The target was the HTH LytTR-type domain-containing protein from Ligilactobacillus equi: MKIRFKKVSGMKIGDIFVEISAREYNQQVQKLEVKLQEPNDINIKVDGRVVKILLKELESVEVLGDYLKLYPQGLLFRGTLSQFLTRLPLNFIQVSRSTVINLNFLQKVEPALSGNKIAKLYSGQPVSISRRYWKDVRERILQ

The starting nanobody, numbered sequentially, was: DVQLVESGGGLVQPGGSLRLSCAASESIFSLAAMAWYRQGPGEQRELVAVIFGGDSAEYADSVKGRFTISRDNAKNMVYLLMSNLRPEDTAVYYCNRLFAEPWGQGTQVTVSS

In silico complex, binder last:
């Protein structure tokens, strides 16, 4: 595989155009497309400074008032769960009005009273999944 | 990049059983959720089963009660035990992390009398 950089002075600052040239569309081309589109990290603003969050280390996000708390990092930043979820890969799923989990850290799902489920994440923090959201979680996984 | 190699497919009669294997080139403890998918002739690829980092698993309704996903983290292996196979289970079976691309070559399962 050969890579060539071309400077294009007229492009919008921050824009990158990637062209993949190959004899045919195959698994190797598909691999490259996935790597180019999947985010590995995101930036958030904490007390006026920019902090980088590695998505492979993010287990869950919890709403606390006007803030979102990231686990296991313990960081808090102002935002809404719905907007933040749009920045996250497909392995992040909402499990209640107040909580998003990373399915790659999901260890066990156990029944709880009232038909809810308890998700146990790698760090050991239990997370309640409501009956309504459990249906959505299964549909996302099984789609 | 983790390399995943599927094996164990073959030709089997209806009602038969097969065990598929997925060998990973690196430890799959760091991958947490692993899945088996399948694609039949002229069909879209569908998820068959997922196993989370522990021992919890979820199955497509079409295979629930007949298929069992398992993992051996010490050997970097994921398995799919398929029982009571039906002609509609005929497909190429793929192993991957949940929601990941790209796909390997898969292993062909053909259920025919």
């Amino acid at each position: 595989m050969k890579i060539r950089f071309k400077k294009v002075s007229g492009m919008k600052i921050g824009d990158i155009f990637v062209e993949i040239s190959a004899r045919e569309y195959n698994q190797q081309v598909q691999k490259l497309e996935v790597k180019l589109q999947e985010p590995n990290d995101i930036n958030i603003k904490v007390d006026g400074r920019v902090v980088k969050i590695l998505l492979k280390e993010l287990e869950s996000v919890e709403v606390l008032g006007d803030y979102l708390k990231l686990y296991p990092q313990g960081l808090l930043f102002r935002g809404t769960l719905s907007q933040f979820l749009t920045r996250l890969p497909l392995n992040f799923i909402q499990v209640s009005r107040s909580t998003v989990i990373n399915l790659n850290f999901l260890q066990k799902v156990e029944p709880a009273l009232s038909g809810n489920k308890i998700a146990k994440l790698y760090s050991g923090q239990p997370v309640s999944i409501s009956r309504r959201y459990w249906k959505d979680v299964r549909e996302r996984i099984l789609q | 990049d983790v390399q995943l190699v599927e094996s164990g497919g073959g030709l089997v009669q209806p009602g038969g059983s097969l065990r598929l294997s997925c060998a990973a080139s690196e430890s799959i403890f760091s991958l947490a959720a692993m899945a088996w998918y399948r694609q039949g002739p002229g069909e879209q690829r569908e998820l068959v089963a997922v196993i989370f980092g522990g021992d919890s698993a979820e199955y497509a309704d079409s295979v629930k009660g007949r298929f069992t996903i398992s993992r051996d983290n010490a050997k970097n292996m994921v398995y799919l035990l398929m029982s009571n196979l039906r002609p509609e289970d005929t497909a190429v079976y793929y192993c991957n992390r949940l929601f990941a691309e790209p796909w390997g070559q898969g292993t062909q399962v053909t259920v025919s009398s």

All structures and mutation effects here were computational predictions rather than measurements.

The first mutant was G54Q + Y59V, in the binder's CDR2. G54 had made a backbone-to-backbone hydrogen bond with target Q107, and the backbone of Y59 had bonded to target R138. With these mutations, the predicted hold on the target tightened, and the mutant became the running best. Q54 kept its bond and added side-chain contact with Q107, V59 only grazed R138 and L142, and binder E58 gained contact with L142. The added packing may have helped, but neither mutation could be credited alone.

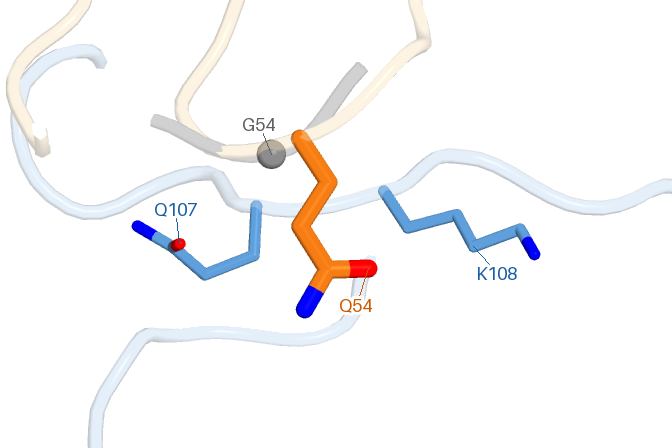
G54Q beside target Q107 and K108, with the old side chain in gray, the new one in orange and target residues in blue. Here and below, any dashes link polar atoms that lie close in one sampled model; the description keeps to bonds found in a majority of the models.

E58L removed a salt bridge with target R138, from a residue that also lay against W134 and L142. The mutant was expected to surpass the running best in binding, and was carried forward. L58 kept those neighbors and reached I141, although binder F99 lost contact with I141. This largely nonpolar helical patch probably suited a hydrocarbon side chain better than a carboxylate, which is costly to strip of water.

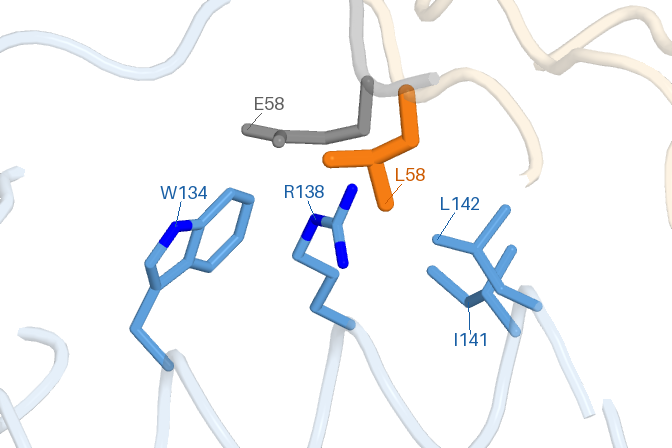
E58L with target W134, R138, I141 and L142.

L58F put an aromatic ring where leucine had met target W134, R138, I141 and L142. Binding was expected to decrease relative to the running best, so leucine stayed. F58 touched the same residues plus V137, so the contacts did not explain the decline. The rigid ring may have fitted less comfortably.

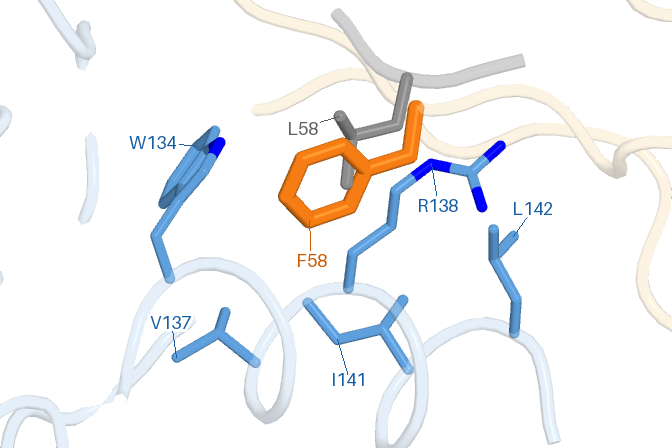
L58F with target W134, V137, R138, I141 and L142.

A33G + F52Y altered two loops. In CDR1, A33 had brushed target L103 and N104, while in CDR2, F52 had rested on L106 and I141. This binder was predicted to bind far less tightly and was dropped. It adopted a different pose, with G33 making no lasting contact and Y52 lying against K108 and bonding to the V109 backbone. A hydroxyl may have been unwelcome at the nonpolar site, or glycine may have loosened CDR1.

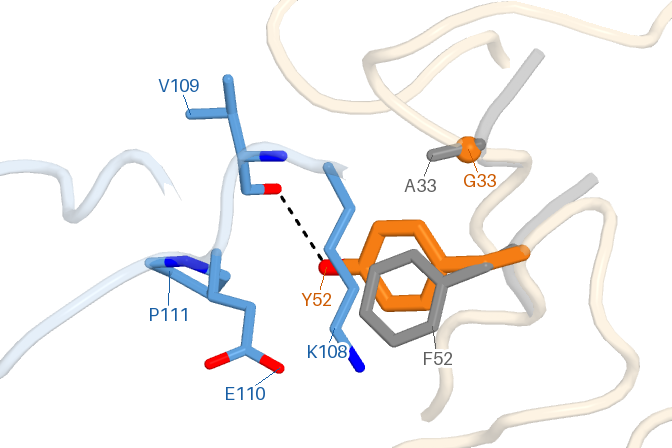
A33G + F52Y with target K108, V109, E110 and P111, the earlier binder superimposed on the mutant's pose.

V59M lengthened a side chain that had only skimmed target R138 and L142. Predicted binding stayed about level, and valine was retained. M59 bonded to R138 through its backbone, as the original tyrosine had, suggesting that the side chain mattered little here.

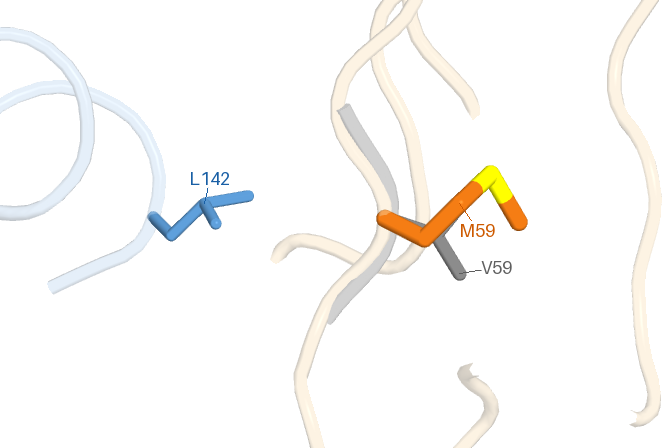
V59M near target L142.

L31R introduced a positive charge in CDR1, where leucine had leaned on target Y122 and bonded through its backbone to Q107. Predicted affinity went up, making this the running best. R31 kept the same contacts, which left the gain unexplained. Arginine's long stem and polar tip may have suited the tyrosine ring and nearby water.

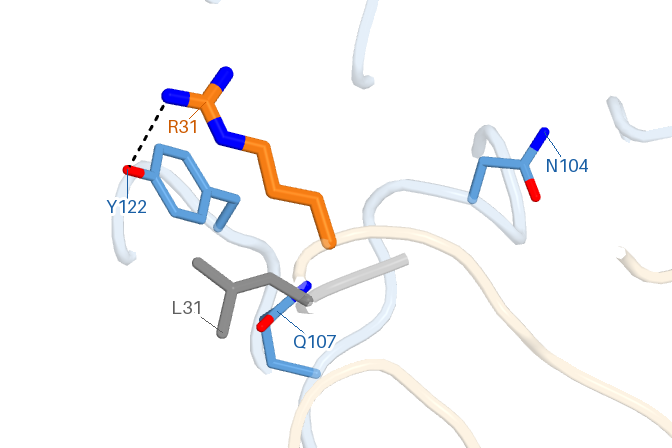
L31R with target N104, Q107 and Y122.

Next came A33P + S56W. A33 had lightly touched target L103 and N104, and S56 had sat against K108 and V109, bonding to the V109 backbone. With this pair, the modelled hold tightened, and both were kept. P33 settled against L103 and N104, while W56 preserved the serine's interactions and reached W134. Binder F52 and F99 gained contact with L103, although G53 and Q54 lost their backbone bonds to L106 and Q107, and Q54 its packing. The indole plausibly helped by spanning the target's strand and helix, but this mutant did not separate the two mutations.

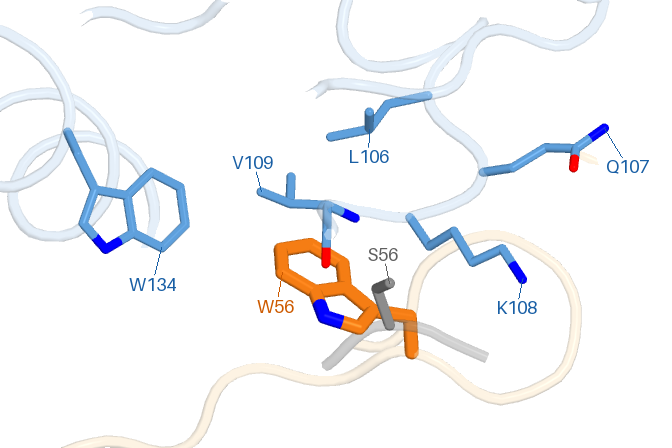
S56W with target L106, Q107, K108, V109 and W134.

P33L replaced the compact ring lying against target L103 and N104. The mutant was expected to fall far short of the running best and was set aside. It yielded no reliable binding pose from which to read contacts. Leucine may have been too large, or the loop may have missed proline's constraint.

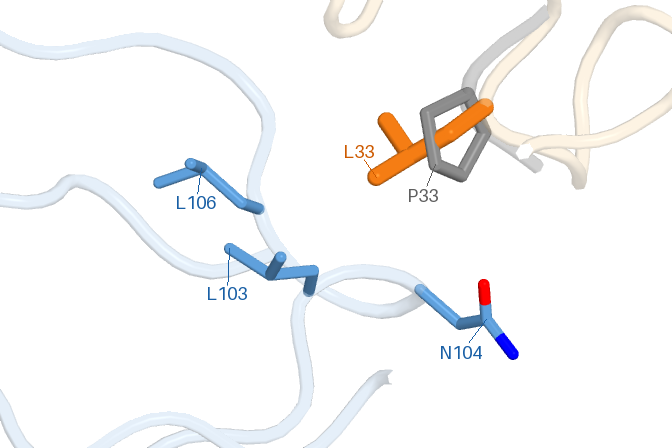
P33L superimposed on the earlier design's pose, with target L103, N104 and L106.

G53P changed a CDR2 residue that had made only glancing contact with target L106, Q107 and Y122. Binding was expected to increase, and this became the running best. P53 nestled against Q107. Elsewhere in the binder, F52 also reached Q107, Q54 recovered its backbone bond, and R31 hydrogen-bonded to Y122. P33 and F52 left L103, and V59 lost a backbone bond to R138. Proline probably stiffened the loop in a shape that matched the target's strand.

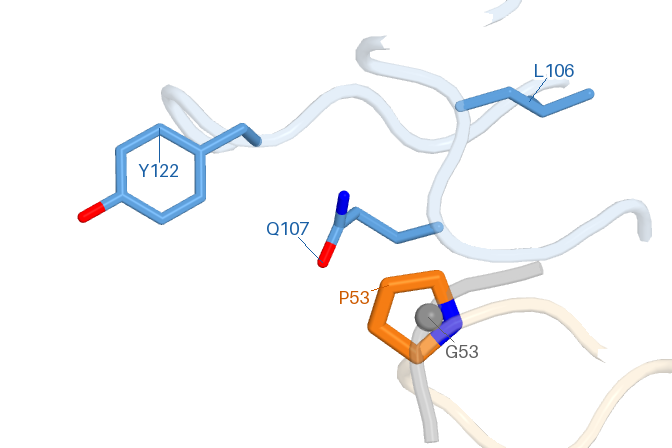
G53P with target L106, Q107 and Y122.

P33F placed a phenyl ring where proline now touched target N104. This binder was predicted to bind far less tightly, so proline remained. Its placement on the target was too uncertain to interpret. Together with the leucine result, this suggested little room at position 33.

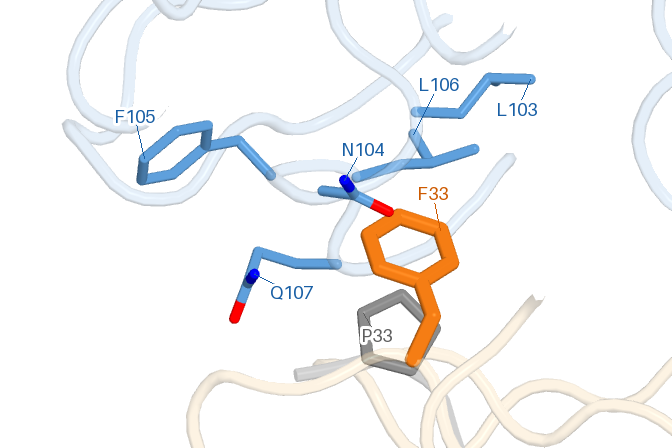
P33F superimposed on the earlier design's pose, with target L103, N104, F105, L106 and Q107.

P53L exchanged the proline resting on target Q107 for a larger, more flexible residue. Predicted binding went down sharply, and the mutation was discarded. L53 still touched Q107, but the pose shifted: binder F52 lost Q107, W56 lost I141, and K64 approached the like-charged target R138. Since glycine and proline had both been accommodated, leucine's bulk was the likelier cause.

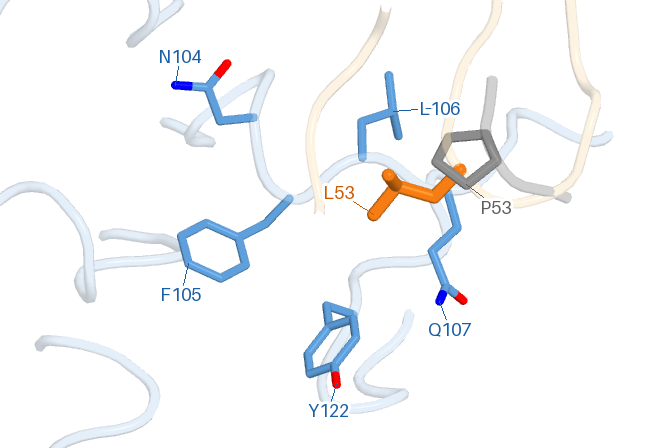
P53L with target N104, F105, L106, Q107 and Y122.

F99W enlarged a CDR3 residue that had contacted target N91, L103, R140 and Q143. Predicted affinity went down, and phenylalanine was kept. W99 added a hydrogen bond to the R140 backbone but lost Q143. The smaller ring probably fitted this site better, and the new bond did not appear to compensate.

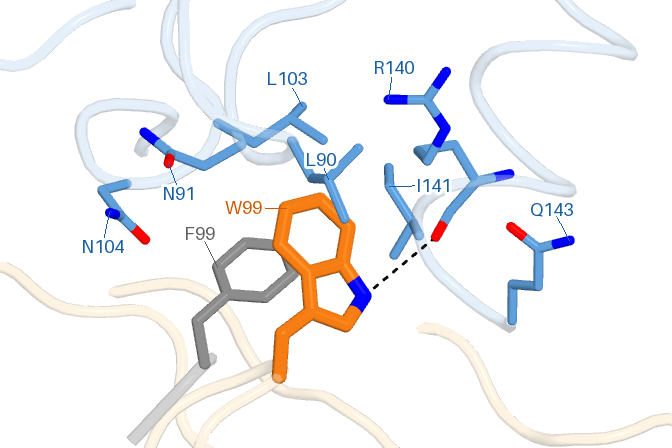
F99W with target L90, N91, L103, N104, R140, I141 and Q143.

F52D + E101L paired a residue that had lain against target L106, Q107 and I141 with a CDR3 residue lacking any consistent contact. With these mutations, the predicted hold loosened greatly, and neither was adopted. No dependable pose emerged. Replacing a ring with a charge beside nonpolar residues was the more plausible cause, although an effect of E101L could not be excluded.

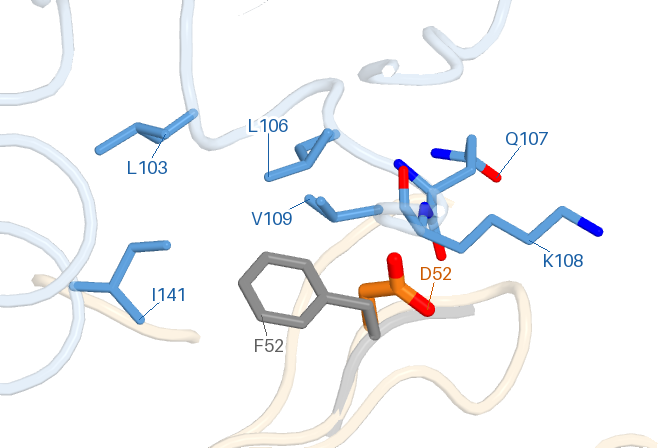
F52D superimposed on the earlier design's pose, with target L103, L106, Q107, K108, V109 and I141.

W56S restored the starting residue where tryptophan had spanned target K108, V109, W134 and I141. The mutant was expected to fall far below the running best in binding, so tryptophan stayed. S56 touched K108 and bonded to the V109 backbone but reached neither helical residue, and binder F52 lost I141. Binder L58 regained W134, and R31 and V59 regained backbone bonds to Q107 and R138, apparently without making up the loss. This reversal isolated W56 as a major contributor in this background, probably through the surface it buried.

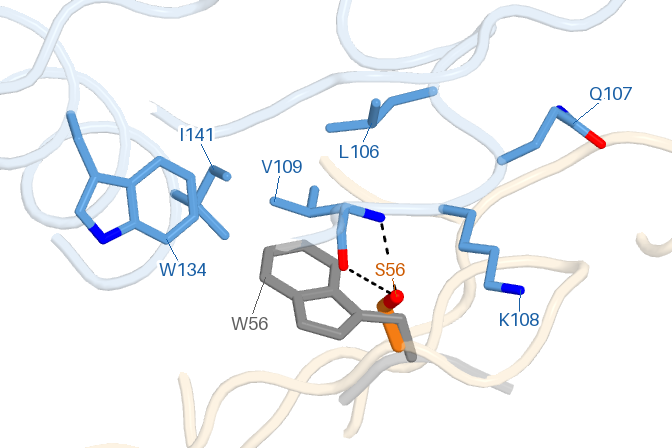
W56S with target L106, Q107, K108, V109, W134 and I141.

L98Y enlarged a CDR3 residue that had only fleeting contact with target N104, I141 and Q143. Binding was expected to decrease, and the mutation was not kept. Y98 pressed against L103 and I141 and bonded to the I141 backbone. Binder F99 gained L90 but lost R140, while R31 lost both its bond and its packing with Y122. The local gains seemed to come at the expense of the fit elsewhere.

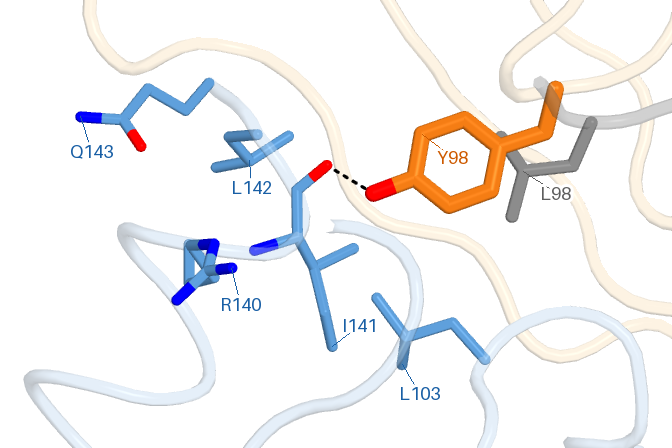
L98Y with target L103, R140, I141, L142 and Q143.

The best design overall carried L31R + A33P + G53P + G54Q + S56W + E58L + Y59V. It had a confidently modelled interface and was predicted to bind far better than the starting nanobody.

Its sequence was: DVQLVESGGGLVQPGGSLRLSCAASESIFSRAPMAWYRQGPGEQRELVAVIFPQDWALVADSVKGRFTISRDNAKNMVYLLMSNLRPEDTAVYYCNRLFAEPWGQGTQVTVSS

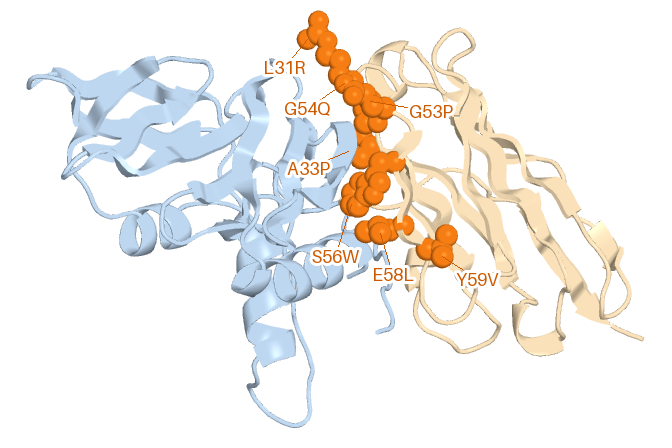
The final complex, with the target in pale blue, the binder in pale orange and side chains differing from the start as orange spheres.

The predictions favored a binder that covered the target's Q107–V109 strand and the nonpolar surface of W134, I141 and L142 together. CDR2 carried much of this, with phenylalanine at 52, tryptophan bridging strand and helix at 56, and leucine rather than glutamate or phenylalanine at 58. Proline suited position 53, next to Q54 and its backbone bond with target Q107. Around this core, the favored residues were arginine at 31 against target Y122, a compact residue at 33 against N104, and phenylalanine at 99 between N91, L103, R140 and Q143. Framework L47 touched target L142 and D61 formed a salt bridge with R138, though neither was varied.

The predictions disfavored bulky residues at 33 and 53, serine at 56, and larger side chains at 58, 98 and 99. More polar replacements for F52 also looked risky, although both were tested only alongside another mutation. Extra contacts or hydrogen bonds did not by themselves raise predicted affinity, and side chains matched to the available space generally fared best.